The target was the polyisoprenoid-binding protein YceI from Sphingobacterium: MKANILMLLFVAFSLSVQAQKKNEFVVNVGQSSVKWAGKKIVGGNTEGTISLQSGKMILEGERLTAGEFVLSTNTIASSTASSRLISHLKNEDFFDVEKYPTAKFVITNVKSENGKSMITGNMTIKGITKAITFPATILTHKNRVEAKASGVKVDRTQYGIQYNSGSIFTSLGDKAIEDHFVLDISIIAEKK

The starting design was a 63-residue minibinder: SPSSSSSLADALDPDQPSPAGRAKRRILRAEENGASPEEIAALEEELLRLVDEENAIFFGPER

Predicted structure:
Amino acid sequence: MKANILMLLFVAFSLSVQAQKKNEFVVNVGQSSVKWAGKKIVGGNTEGTISLQSGKMILEGERLTAGEFVLSTNTIASSTASSRLISHLKNEDFFDVEKYPTAKFVITNVKSENGKSMITGNMTIKGITKAITFPATILTHKNRVEAKASGVKVDRTQYGIQYNSGSIFTSLGDKAIEDHFVLDISIIAEKK
Amino acid sequence: SPSSSSSLADALDPDQPSPAGRAKRRILRAEENGASPEEIAALEEELLRLVDEENAIFFGPER
């Protein structure tokens, strides 16, 4: 047996032994929530929910390294918004849920900063993909991960949702709807 | 009678853009086609009227 071949085998074994264990956690959609809020420039907030269809998170030790989350756009709902407004959010002026039944977020980078995880990922809405970055808190248990992100701003105009946008239709002034909507995200994921 | 029924039917069609949504598309097409400032201003006046009506429908009380 050549010494070089044996040395390569030891190096490969050592790298395999030192690799951090990757654990997959599957999102519990029933215990997770995504809340949305939009508001007019002048006037009050409109708030509601959207359901997760599925998701998963990959941790190496206690460090989040990957994740994928799928939202069902036809589940947009609110206890306070008019039924007319909810129907409008689902048509082609907004999310066009008949053509785009899902929205998707895929984590591309996670960085620790000031005791929080800075999550960067690709958000796909209406077939348009844009990167967003936001802080989240990640709490790891043996068989469960809790993740929370509050005040996540999404610019709807980047996804072709232009209805009453003040930046696109500047004559609207105070009649406009804010270009950003806000998400409050609470995820429970259980070890696969 | 006729105006109330027509407006409600248009607002309740989930497969169509709202009247203000259509008015916005009209402005964008007119700008692409080099419409005069006077033509754009007239379209914008109609848009503002429709936005006022639709804001009252969508963001007013449900009752």

The site on YceI was made mostly of loops and short stretches of helix. It offered an acidic patch (E92, D93 and E98), hydrogen-bonding partners (N91, Y163 and N164), hydrophobic side chains (L85, F169, L172 and I177) and positive charges (K40, R84 and K175).

All structures and outcomes here were computed rather than measured, so real binding may differ. Each round made one substitution in the running best, initially the starting design, which the model could not place on the target with confidence.

Round 1 changed S to D at position 18, in a binder loop, and the model suggested looser binding than for the running best. Aspartate put a negative charge where a small, neutral hydroxyl had been. Neither version had a reliable placement, so no particular contact could be blamed. The serine stayed.

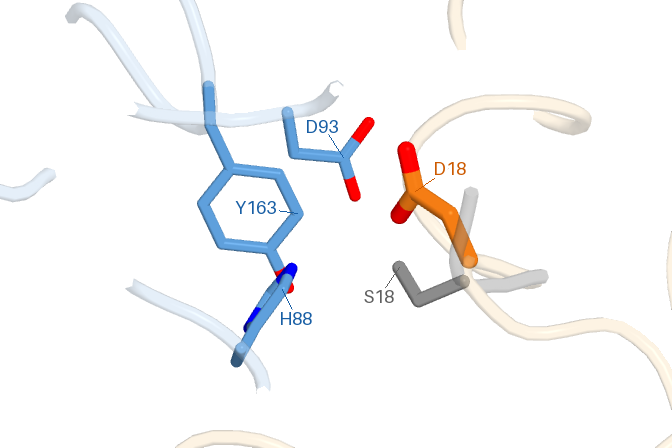
S to D at position 18, with the old side chain in gray, the new one in orange, and target residues H88, D93 and Y163 in blue. In every panel, a dashed line is a polar contact in that particular model; some don't hold up in repeat predictions, and the text doesn't count them.

Round 2 changed L to Q at position 48, in the binder's third helix. My read of the prediction: probably a loss in affinity. Glutamine suits a helix but offers less hydrophobic surface than leucine. That may have mattered, though the docking was too uncertain to tell, and the leucine was kept.

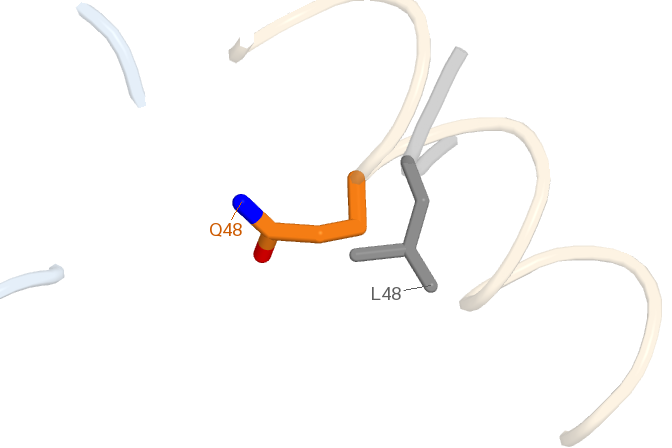
L to Q at position 48, with the old binder laid onto the new pose and no target residue near enough to draw.

In round 3, predicted binding after D to P at position 52 was reduced. This position also lay in the third helix, and proline lacks the backbone NH that a helix uses for hydrogen bonding. A distorted helix or the lost charge could have been responsible, but there were no dependable contacts to check. The substitution was dropped.

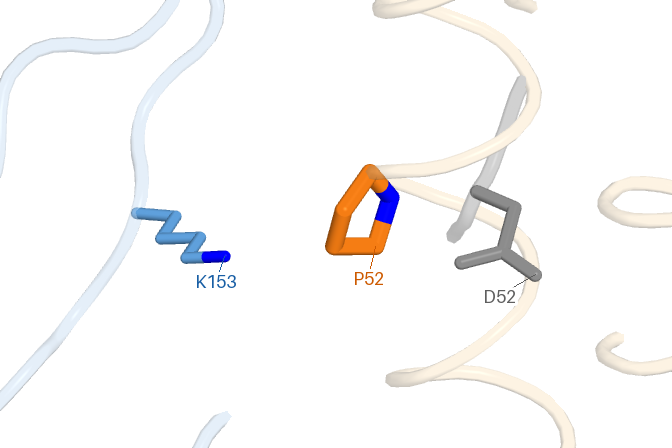
D to P at position 52 near target K153, with the old binder superimposed on the new pose.

Round 4 tried P to Y at position 17, and binding was expected to be weaker. Proline restricts a loop's backbone, so a bulky tyrosine may have left this binder loop more flexible and harder to seat. With the binding mode unresolved, that was only a guess. The proline remained.

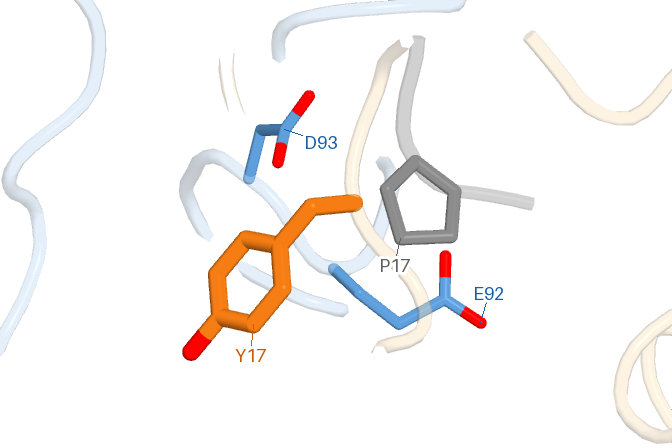
P to Y at position 17, shown with target E92 and D93.

In round 5, the model suggested that V to I at position 51 loosened binding. This was a conservative substitution in the third helix, adding one carbon to a branched hydrophobic side chain. No trustworthy contacts were available to explain the loss, and the valine was retained.

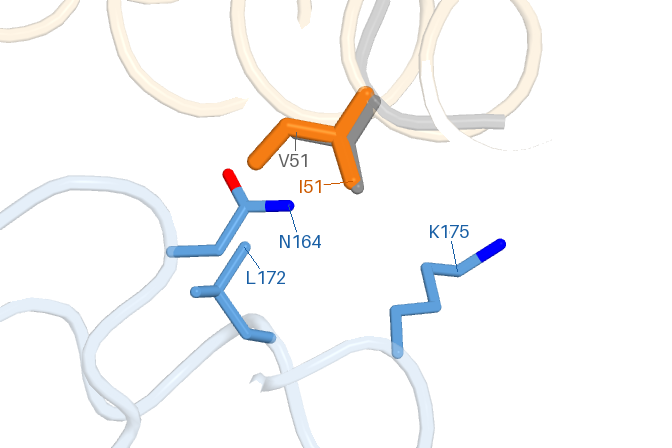
V to I at position 51, shown with target N164, L172 and K175.

Round 6 changed V to P at position 51, and I read the prediction as a probable loss in affinity. Proline could have kinked the helix, but that would not explain the isoleucine result. Valine may simply have fitted better than either, although the complex was still too uncertain to show how. The running best did not change.

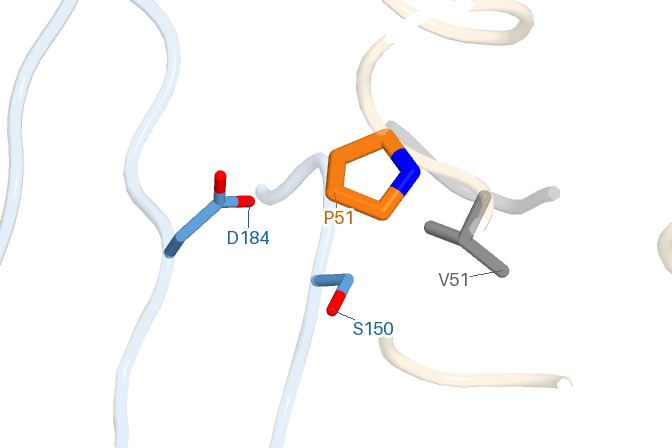
V to P at position 51 near target S150 and D184, with the old binder overlaid on the new pose.

In round 7, computed binding after L to M at position 12 was essentially unchanged. One hydrophobic side chain replaced another of similar size in a binder loop, and the model still could not settle on a placement. The substitution was not carried forward.

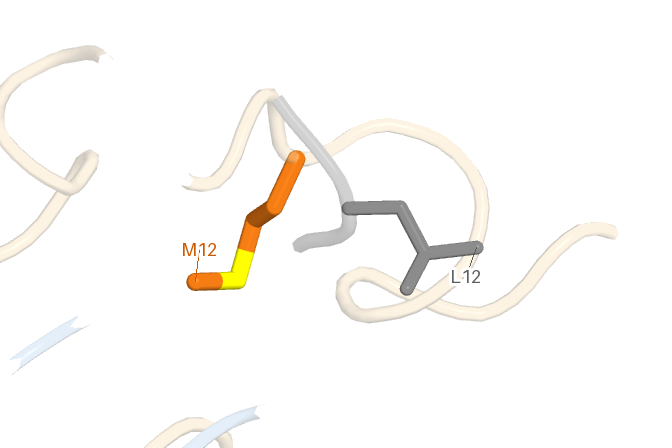
L to M at position 12, with the old binder aligned to the new pose and no target residue within drawing range.

Round 8 tried E to A at position 44, and binding was predicted to be weaker. Alanine is very comfortable in a helix, so the cost more plausibly came from losing glutamate's length or charge than from disrupting the third helix. No reliable interface backed that inference. The glutamate stayed.

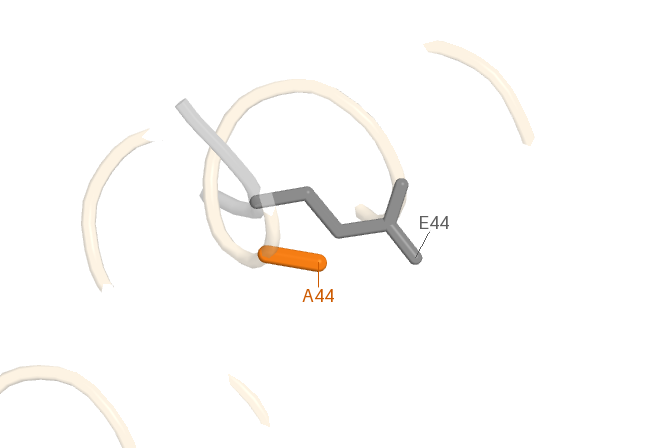
E to A at position 44, with the old binder laid onto the new pose and no target residue close enough to show.

In round 9, the model suggested that S to V at position 18 loosened binding. Both a charged and a hydrophobic replacement had now fared worse at this loop position. That pointed to serine's small size or its hydroxyl as useful, though the docking remained uncertain. The valine was discarded.

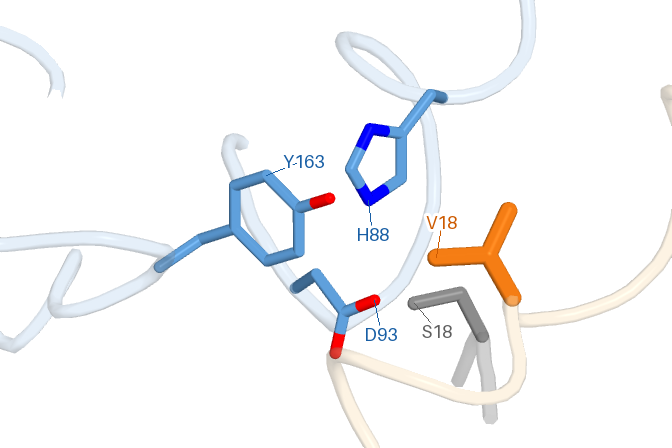
S to V at position 18, shown with target H88, D93 and Y163.

Round 10 changed D to I at position 15. My read of the prediction: probably no real difference. Trading a charge for a hydrophobic group is a big chemical step, so this loop position seemed tolerant, with the caveat that neither version docked convincingly. The aspartate was kept.

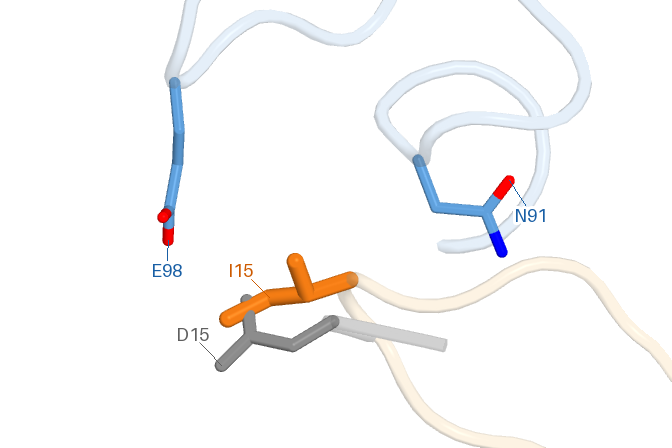
D to I at position 15, shown with target N91 and E98.

In round 11, modeled binding after E to F at position 54 was reduced. The third helix exchanged a carboxylate, which accepts hydrogen bonds, for a large nonpolar ring. With no secure placement for either design, the cause stayed open, and the starting design remained the running best.

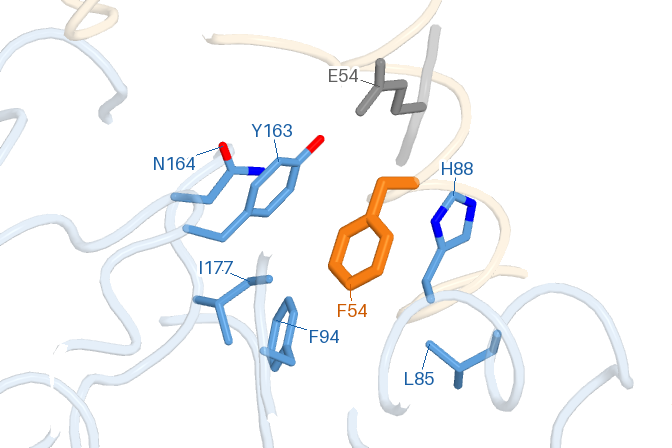
E to F at position 54, shown with target L85, H88, F94, Y163, N164 and I177.

Round 12 tried G to S at position 21, and binding was predicted to be much stronger. The model now placed the binder with confidence, and the new serine, in the second helix, formed a hydrogen bond to target D93. A hydroxyl is a good donor for a carboxylate, and serine also allows less backbone freedom than glycine. Either effect may have helped seat the helix against the acidic patch. This design became the running best.

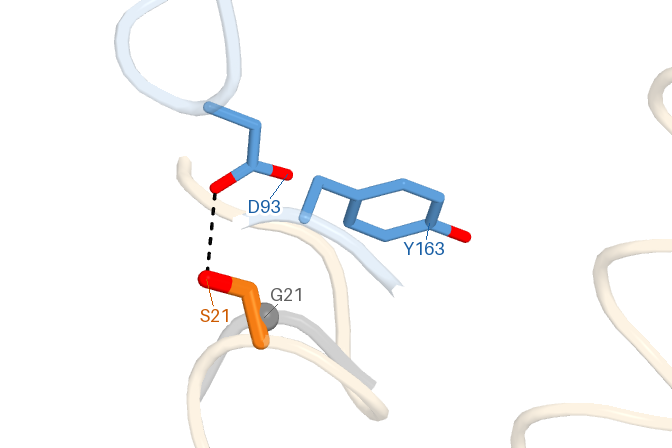
G to S at position 21, shown with target D93 and Y163.

In round 13, the modeled complex suggested that K to Q at position 24 tightened binding greatly. The lysine, one helical turn from binder S21, had hydrogen-bonded to target N164 and rested against both N164 and F169. Glutamine kept the F169 contact and a hydrogen bond to N164, and added a bond to the N164 backbone. Its amide can both donate and accept hydrogen bonds, which probably suited this uncharged stretch of loop better than lysine's charged, donor-only tip.

Contacts also appeared elsewhere. Binder S21 settled against target Y163, binder R25 formed a salt bridge with target D93, and binder E44 met target S171. Some of the gain may therefore have come from a closer overall fit. The new running best carried both S21 and Q24.

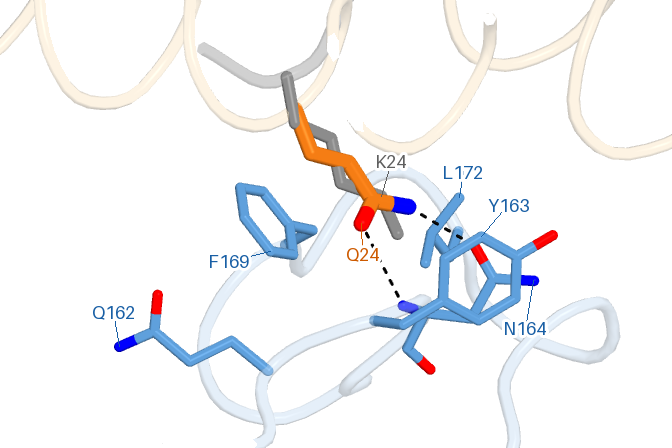
K to Q at position 24, shown with target Q162, Y163, N164, F169 and L172.

Round 14 repeated S to D at position 18 on this new background, and I read the prediction as a probable large loss in affinity. Binder S18 had made a backbone hydrogen bond to target D93. Aspartate instead formed a salt bridge with target R84 and a hydrogen bond to target H88, but it also brought its negative charge close to D93.

Along the same loop, binder P14 and Q16 lost their backbone hydrogen bonds to target N91, and binder P17 lost its contact with target E92. The likely explanation was that the larger, charged side chain displaced the loop, costing more than its new contacts repaid. The serine stayed.

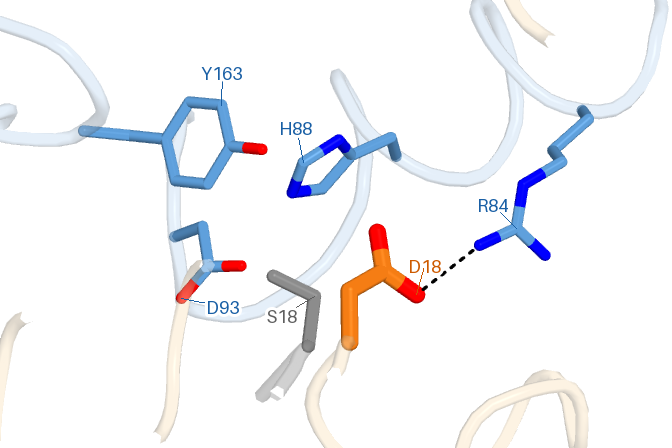
S to D at position 18, shown with target R84, H88, D93 and Y163.

In round 15, predicted binding after Q to W at position 24 was sharply reduced. Tryptophan still lay against target F169, but the hydrogen bonds to target N164 were gone. In the third helix, binder E44 and L47 also lost touch with target S171 and L172, respectively. All three residues tried here reached F169, so what set glutamine apart was probably its bonding to N164 and a size that let the neighboring helix stay close. The glutamine was kept.

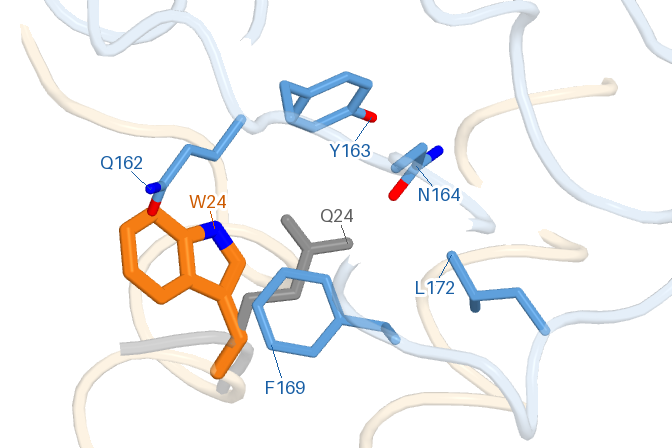
Q to W at position 24, shown with target Q162, Y163, N164, F169 and L172.

Round 16 tried D to K at position 15, and binding was expected to be about the same. The aspartate had sat near the like charge of target E98, and lysine turned that pairing into a salt bridge. The contacts alone would have suggested a gain, but charge pairs on loops often contribute little when water can screen them. Isoleucine had also made little difference here, consistent with a tolerant position. The running best was unchanged.

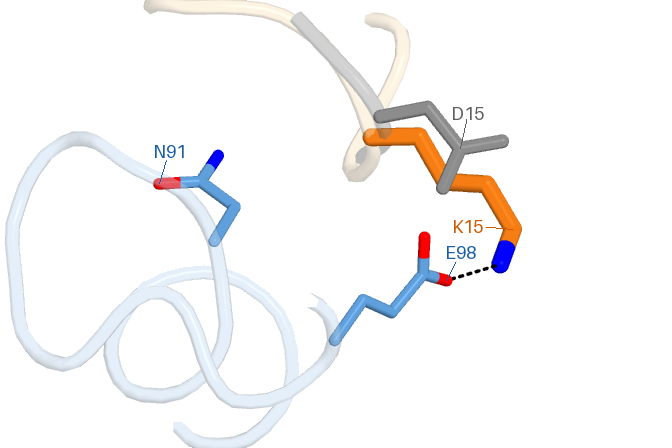
D to K at position 15, shown with target N91 and E98.

The best design overall combined G to S at position 21 with K to Q at position 24. It had a confidently modeled interface and was predicted to bind far better than the starting design.

Its sequence was: SPSSSSSLADALDPDQPSPASRAQRRILRAEENGASPEEIAALEEELLRLVDEENAIFFGPER

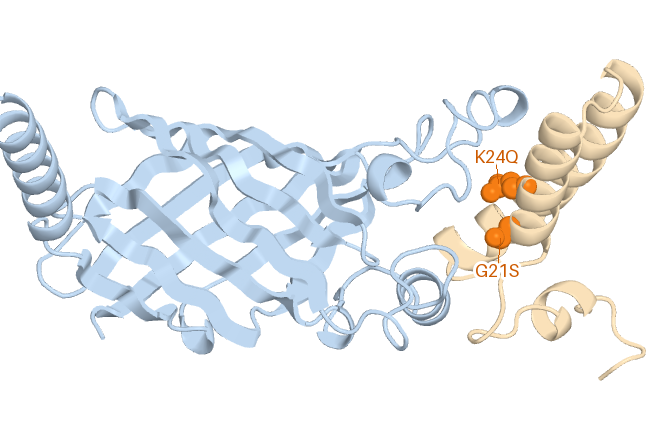
The whole final complex, with the target in pale blue, the binder in pale orange, and the substituted side chains S21 and Q24 as orange spheres.

For a binder to this site, the predictions most clearly favored modestly sized, neutral polar side chains on the second helix: serine at position 21 to bond with target D93, and glutamine at position 24 to bond with target N164 while touching F169. Beside them, binder R25 supplied a positive charge for target E92 and D93, and binder L28 added hydrophobic contact with F169. The preceding loop held target N91 and D93 through backbone hydrogen bonds at binder positions 14, 16 and 18. It did best with proline at 17 and serine at 18, while the side chain at 15 mattered little.

The third helix supplied most of the hydrophobic contact. Binder L47, L48 and V51 gathered around target L172, while binder F58 and F59 met target L85 and nearby residues. Polar links ran from binder D52 and N55 to target K175, and from binder E54 to target Y163. The predictions favored the original residues at positions 44, 48, 51, 52 and 54, although those were tested only before the binder had a reliable placement, and several other contact positions were never varied.

The predictions argued against a negative charge at position 18 beside target D93, a bulky aromatic at position 24, and proline at position 51 or 52. They favored preserving the hydrogen bonds to target N91, D93 and N164 over adding a salt bridge or a larger hydrophobic surface at their expense.